# Mutating an antibody Fv against ParE

The target is plasmid stabilization system protein ParE from Alphaproteobacteria.

Target sequence: MLPVRLSPRTLADRDRLFAFLVEMSPQVADRAMAVLQDALGDIGKFPRLGRPGPPGYRRLVVRFGQGGYEVRYRIVPDAVLVTRIFHTREDR

Starting Fv, numbered sequentially along each chain: VH: QVQLVQSGAEVKKPGASVKVSCRASGYNFTKSYISWVRQAPGQGLEWMGWINADSGETDYSQKLQGRVTMTTDTSTNTVYMELRTLQSDDTAVYYCARHENIDPDDDTDTGLGVWGQGTTVTVSS VL: DVVMTQSPLSLPVTLGQPASISCRSSQSVVDLEGNTYLNWFQQGPGQSPRRLIYKVSNRASGVPDRFSGSGSGTDFTLKISRVEAEDVGVYYCMQFWHSPHTFGGGTKVEIK

A model of the two together, with the target as the first chain:
């Protein structure tokens, strides 16, 4: 199990996603954050869980409601470094 | 000045293995990814996989999964590519190439900016 | 696997004239931020490939400004505004958004 670290951009991504959701429903925002936290725990346990693409780039898609999130991360020698979190482009 | 220098030509029989080296200089080896790309005679380029020079993390082309192994030696700034169970259609020039500008914070990979000179591997009976 | 289709396969060009090479991907090579993972390489006779263009339209260091790239989605173009003798060789596009990373079949540019 590797420690999971969030980059400054990831922290901003998470805050932006939370702010958007809380305007719709604080309960939905709380559930989304819990789902994301569980996904972060999973990549700490299984760092190769996300799909590779460009070098230094793995992505894990996490379902939530009608859409989801993409967690972009890297495996570094002593940690998993999460570099971005995006809302997926599900048709709305 | 960034350079990638590969080991010399190899002649192998079917069923053997080959291990090609790629020695890096002129940059921080442990902050880079190295891809291996091969080119059969008269053919185009085929990506084989990449390795993170720091963590040893790899991604291999599914076509070669199970036959290819990439490793690093940070004490000599060298990446190795081993291809096992060689067949005649593995005859090719094998290139290592460095992904530039991979920065965990912001810069995105600009892809294969520096290439080695190539290593000819010939598989014949 | 994402198939990269180049055309033409062979491109004889008169010295000093423009050249244009097409590359099409079988799937989108664009991330959620809109970054497009499409590069162009040139391989001279007997030489290693070299990167010309990264991320569709950005010239690599040391590449003359007569080379330009454009395109979006799945359709991409490399242009040489005035072909010089040193431009002969085979040109490849490559996508590196999807694993495995894949190259086009190549376009051989030669002076006629």
């Amino acid at each position: 199990m590797l420690p999971v670290r969030l980059s400054p951009r990831t922290l901003a991504d998470r805050d932006r996603l939370f702010a958007f959701l809380v305007e719709m429903s604080p309960q939905v925002a709380d559930r989304a954050m819990a789902v994301l936290q569980d996904a972060l725990g999973d990549i700490g346990k299984f760092p190769r869980l996300g799909r590779p693409g460009p070098p230094g780039y793995r992505r894990l898609v996490v379902r939530f409601g009608q859409g989801g999130y993409e967690v972009r991360y890297r495996i570094v020698p002593d940690a998993v470094l999460v570099t971005r979190i995006f809302h997926t482009r599900e048709d709305r | 000045q960034v350079q990638l220098v590969q080991s010399g030509a190899e002649v192998k029989k079917p069923g053997a293995s080959v291990k090609v080296s790629c020695r890096a200089s002129g940059y921080n080896f442990t902050k880079s990814y190295i891809s291996w790309v091969r080119q059969a005679p008269g053919q185009g380029l085929e990506w084989m996989g990449w390795i993170n020079a720091d963590s040893g993390e790899t991604d291999y082309s599914q076509k070669l999964q199970g036959r290819v192994t990439m490793t690093t030696d940070t004490s000599t700034n060298t990446v190795y590519m081993e291809l096992r169970t060689l067949q005649s259609d593995d005859t090719a020039v094998y290139y290592c190439a460095r992904h530039e500008n991979i920065d965990p914070d912001d810069d995105t990979d600009t892809g294969l900016g520096v290439w080695g000179q190539g290593t000819t591997v010939t598989v014949s009976s | 696997d994402v198939v990269m289709t180049q055309s033409p396969l062979s491109l004889p060009v008169t010295l000093g004239q423009p050249a244009s090479i097409s590359c099409r991907s079988s799937q989108s090579v664009v991330d959620l931020e809109g970054n497009t993972y499409l590069n162009w390489f040139q391989q001279g006779p007997g030489q290693s490939p070299r990167r010309l263009i990264y991320k569709v339209s950005n010239r690599a260091s040391g590449v003359p400004d007569r080379f330009s790239g454009s395109g979006s989605g799945t359709d991409f173009t490399l242009k040489i505004s005035r072909v010089e003798a040193e431009d002969v060789g085979v040109y490849y596009c490559m996508q590196f958004w999807h694993s495995p990373h894949t190259f086009g079949g190549g376009t051989k540019v030669e002076i006629k």

All structures and effects on binding are computed predictions, not measurements.

## Trial 1: VL S99K and H101Y

VL S99 grazes target P52, while VL H101 hydrogen-bonds to the target's G53 backbone and rests against P55. The double mutant is predicted to bind far worse than the starting design, which remains the parent sequence. It cannot be placed reliably on ParE, and neither mutation can be blamed alone.

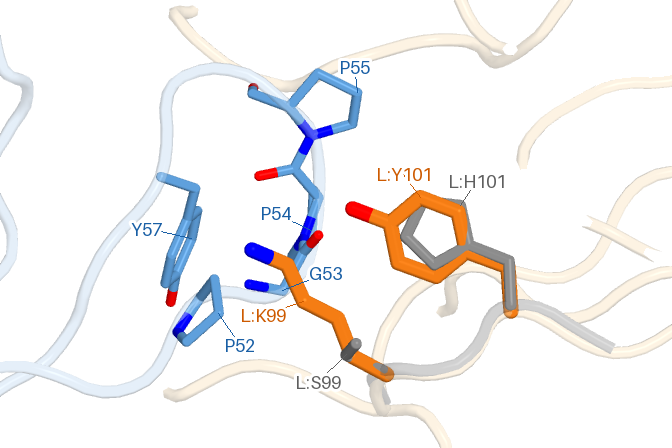
VL S99K and H101Y overlaid on the parent's pose near target P52, G53 and P55, with old side chains gray, new ones orange and target residues blue. Dashes in these pictures mark polar contacts in a single prediction; only those that persist from model to model count as bonds in the text.

## Trial 2: VL L32Y and E33Y

VL L32 lies against target E70 and F86. VL E33 also touches F86 and forms salt bridges with target R72 and R84. The tyrosine pair underperforms in silico and is dropped. No dependable pose emerges, though removing an acid beside two arginines is a plausible cost.

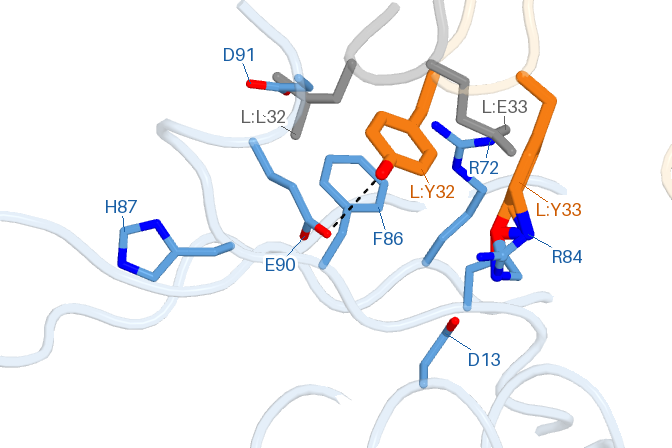
VL L32Y and E33Y with target R72, R84 and F86.

## Trial 3: VH D54N and E57D

In CDR-H2, VH D54 touches target P77, and VH E57 pairs with target R58 and contacts I75. The modelled interface improves, and both mutations enter the parent sequence.

VH N54 still meets P77, while VH D57 bridges both target R48 and R58. Hydrogen bonds also appear from VH W50 to the target's G53 backbone and from the VH T58 backbone to R58. The shorter acid may fit better between the arginines, although neither mutation is tested alone.

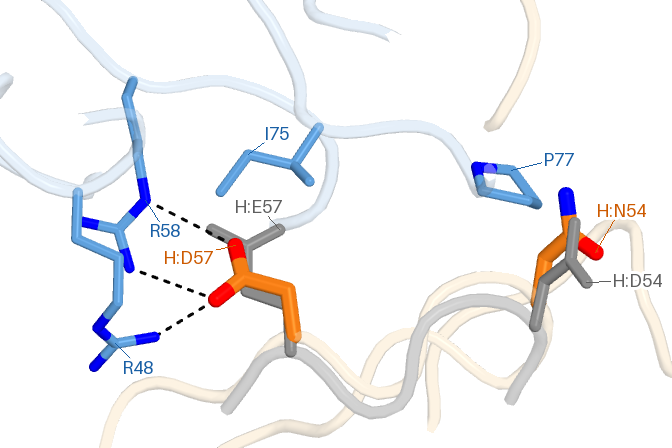
VH D54N and E57D with target R48, R58, I75 and P77.

## Trial 4: VL W97Y

VL W97, in CDR-L3, contacts target P54, Y57 and R59, with a backbone hydrogen bond to R59. Tyrosine is inferior by the score and is not kept. It retains P54 and R59 but loses Y57 and that bond, suggesting that a smaller ring with a polar tip fits less well.

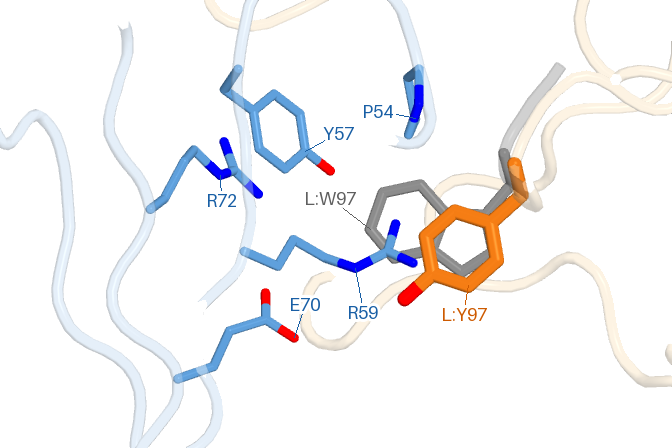
VL W97Y with target P54, Y57 and R59.

## Trial 5: VH N52S

VH N52, in CDR-H2, only brushes target I75. The serine variant is predicted to bind better and becomes the parent sequence. VH S52 makes no lasting contact itself, but VH S55 and D57 now reach I75. A smaller residue may let the loop settle closer.

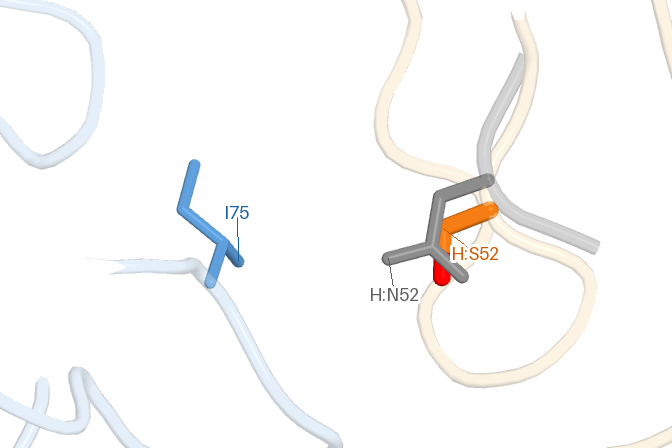
VH N52S with target I75.

## Trial 6: VH S55Y

VH S55 hydrogen-bonds to the backbone of target I75 and sits against I75 and V76. Tyrosine is expected to hurt greatly, so serine stays. The variant's placement is uncertain, but a large ring probably cannot reproduce serine's close approach to this strand.

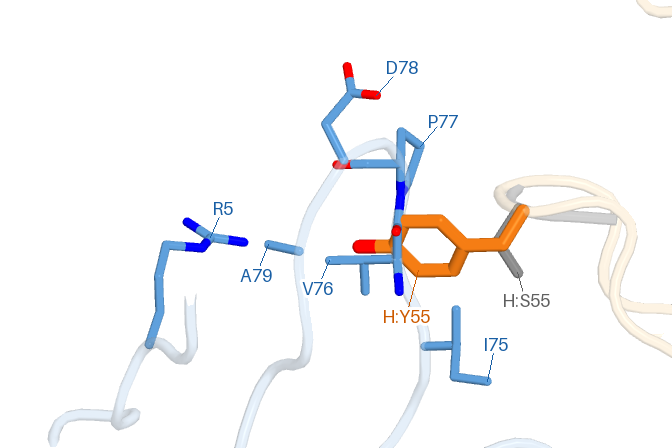
VH S55Y overlaid on the parent's pose near target I75, V76 and P77.

## Trial 7: VL W97F

In the current parent, VL W97 touches target P54, Y57 and R59. Phenylalanine is about level by the score and is not adopted. It keeps P54 and R59 and gives up Y57, so losing Y57 alone is unlikely to explain trial 4. Tyrosine's hydroxyl may have mattered there.

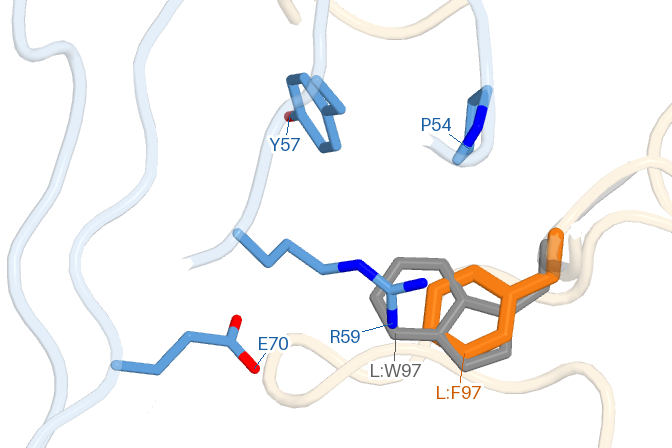
VL W97F with target P54, Y57 and R59.

## Trial 8: VH S55M and VL L32F

VH S55 holds the target strand at I75 and V76, and VL L32 meets target E70 and F86. The modelled interface deteriorates sharply, and the pair is discarded. VL F32 keeps leucine's partners, whereas VH M55 loses both the packing and the hydrogen bond to I75. That loss may contribute, but the mutations are not separated.

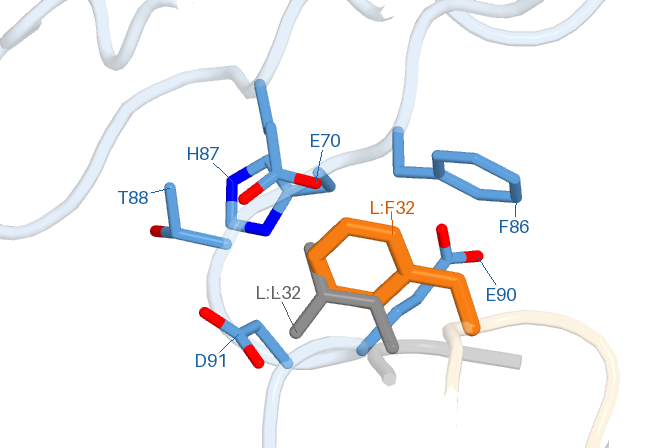
VL L32F with target E70 and F86.

## Trial 9: VL F96W

VL F96, in CDR-L3, makes only glancing contact with target G53 and P54. Tryptophan outperforms it in silico and is carried forward. VL W96 lies against target P54 and P55, and VH P104 gains contact with target L81. Proline rings stack well on aromatic faces, and the larger indole probably covers them more fully.

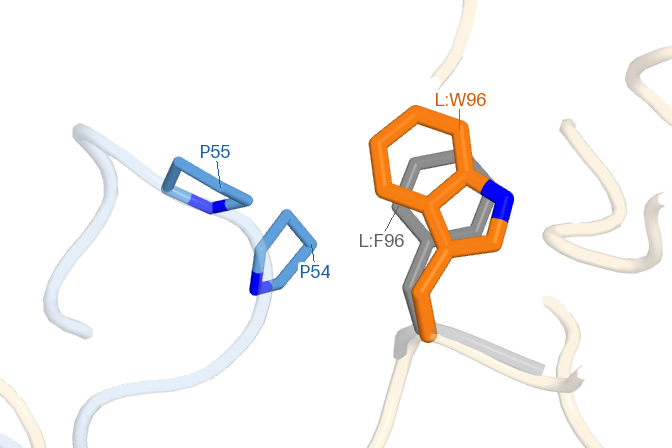
VL F96W with target P54 and P55.

## Trial 10: VH I102V

The backbone of VH I102, in CDR-H3, hydrogen-bonds to target R74. With valine, the design is predicted to bind much worse, and the parent sequence stands. VH V102 has no stable contact, and VH S55 loses its packing against target I75. Since valine offers the same backbone groups, isoleucine may act by supporting the loop's shape.

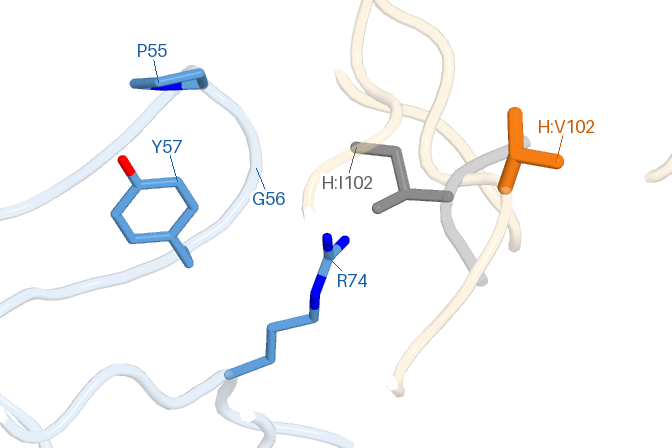
VH I102V with target P55, G56, Y57 and R74.

## Trial 11: VH N101E and VL W97Y

VH N101, in CDR-H3, has no persistent target contact, while VL W97 touches target P54 and R59. Predicted binding is essentially unchanged, and neither mutation is kept. VH E101 forms a salt bridge with target R74, and VL Y97 contacts P54, Y57 and R59. The bridge may offset a cost of tyrosine, or this parent may tolerate tyrosine better.

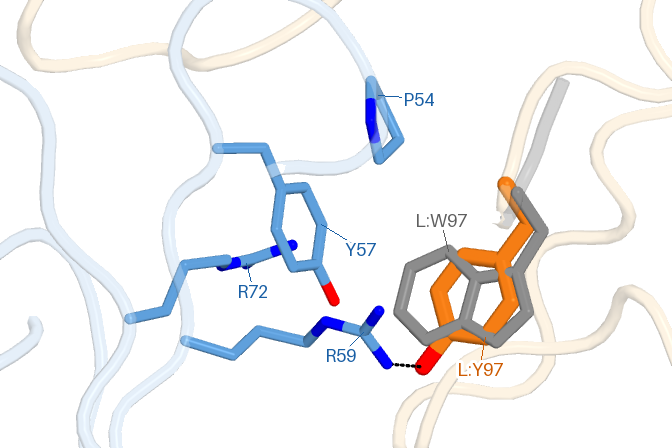
VL W97Y with target P54, Y57, R59 and R72.

## Trial 12: VH P104S

VH P104, in CDR-H3, rests on target strand residues L81 and T83. Serine is far inferior by the score, so proline stays. The packing gives way to a backbone hydrogen bond with target R74, and the Fv shifts position. Proline likely supplies both nonpolar surface and loop rigidity.

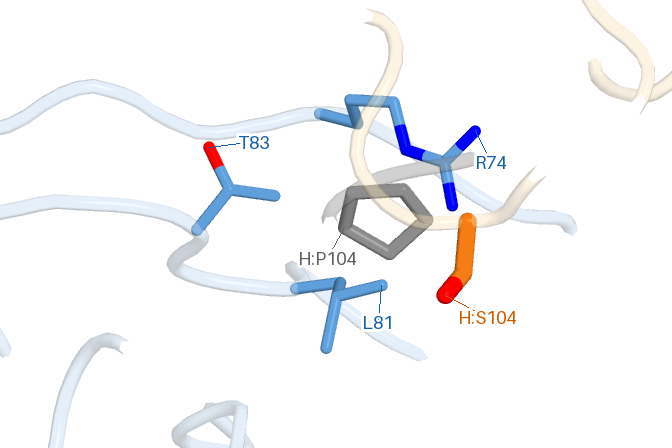
VH P104S with target R74, L81 and T83.

## Trial 13: VH S55M and VL L32R

VH S55 engages target I75 and V76, and VL L32 contacts target E70 and F86. This pair performs on a par with the parent sequence in silico and is not adopted.

VH M55 again disengages. VL R32 keeps leucine's contacts, forms salt bridges with target E70 and D91, and hydrogen-bonds to the target's T88 backbone. These gains may compensate for methionine, though the comparison with trial 8 is imperfect because the parent has changed.

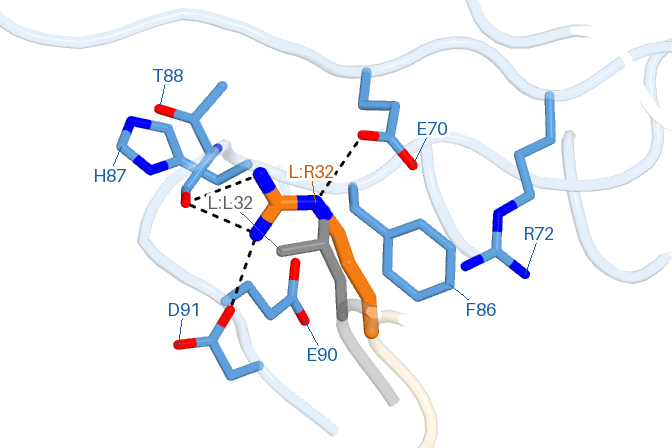
VL L32R with target E70, F86, T88 and D91.

## Trial 14: VH D57L

VH D57 bridges target R48 and R58 and touches I75. Leucine is expected to hurt severely and is rejected. It keeps only I75, while VH W50 and S55 lose their hydrogen bonds to the target backbone. The acid's salt bridges thus appear to anchor the surrounding loop.

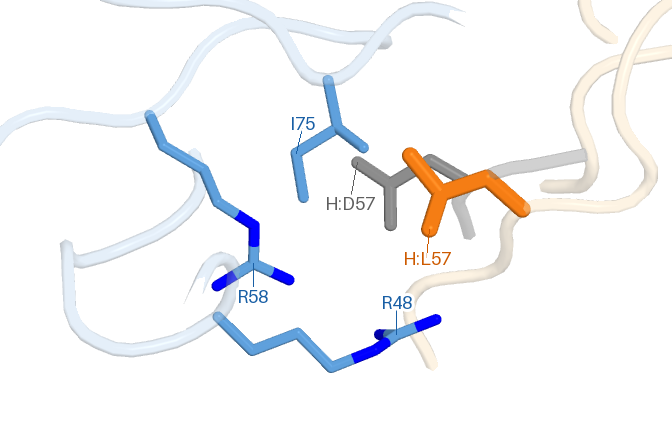
VH D57L with target R48, R58 and I75.

## Trial 15: VL Y37M

VL Y37, in CDR-L1, leans on target P54. Methionine underperforms in silico, leaving the parent sequence unchanged. VL M37 no longer holds P54, and the contacts of VH T58 with target R48 and VH P104 with target L81 disappear. A new salt bridge from VH D106 to target R9 apparently cannot make up for these losses.

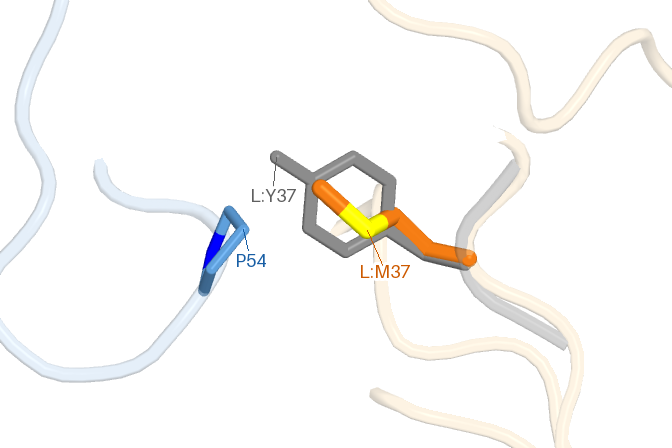
VL Y37M with target P54.

## Trial 16: VH T58Q

VH T58, in CDR-H2, hydrogen-bonds through its backbone to target R48 and R58. Glutamine is predicted to bind about equally well, and threonine is retained. Only the R58 bond remains. The tolerance may reflect this position's reliance on its backbone.

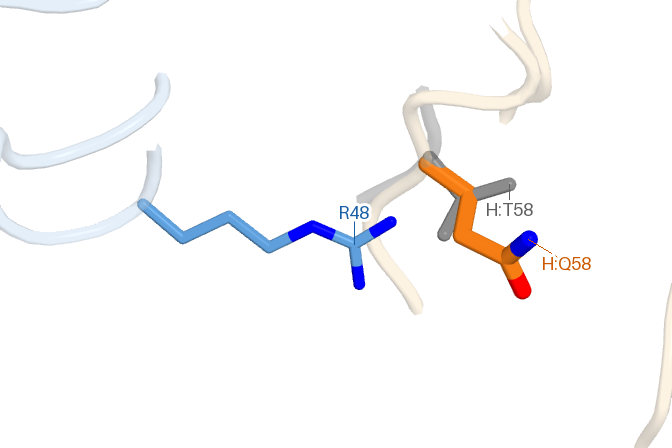
VH T58Q with target R48.

## The final design

The best design comes from trial 9 and carries VH N52S, D54N and E57D with VL F96W. It is predicted to bind far better than the start, with a confidently modelled interface.

Final sequence: VH: QVQLVQSGAEVKKPGASVKVSCRASGYNFTKSYISWVRQAPGQGLEWMGWISANSGDTDYSQKLQGRVTMTTDTSTNTVYMELRTLQSDDTAVYYCARHENIDPDDDTDTGLGVWGQGTTVTVSS VL: DVVMTQSPLSLPVTLGQPASISCRSSQSVVDLEGNTYLNWFQQGPGQSPRRLIYKVSNRASGVPDRFSGSGSGTDFTLKISRVEAEDVGVYYCMQWWHSPHTFGGGTKVEIK

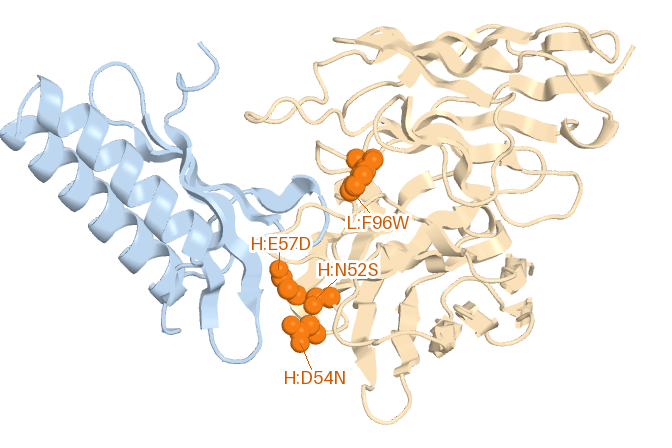
The final complex, with ParE pale blue, the Fv pale orange and side chains that differ from the start as orange spheres.

## What ParE wants from a binder

The predictions favor aromatic cover over target P54 and P55, supplied by VL W96, Y37 and W97 and by VH Y33 and W50. Phenylalanine is tolerated at VL 97.

In CDR-H2, they favor aspartate at VH 57 between target R48 and R58, introduced together with asparagine at VH 54, and small serines at VH 52 and 55 beside target I75. In CDR-H3, they favor keeping VH I102 by target R74 and VH P104 on L81 and T83. VL E33 pairs with target R72 and R84, and VL H101 bonds to the target's G53 backbone, though neither is tested alone.

The changes to avoid, by prediction, are bulk at VH 55, a nonpolar replacement for the acid at VH 57, loss of the ring at VL 37, and even modest substitutions at VH 102 or 104. New salt bridges elsewhere bring no predicted net gain in the combinations tried.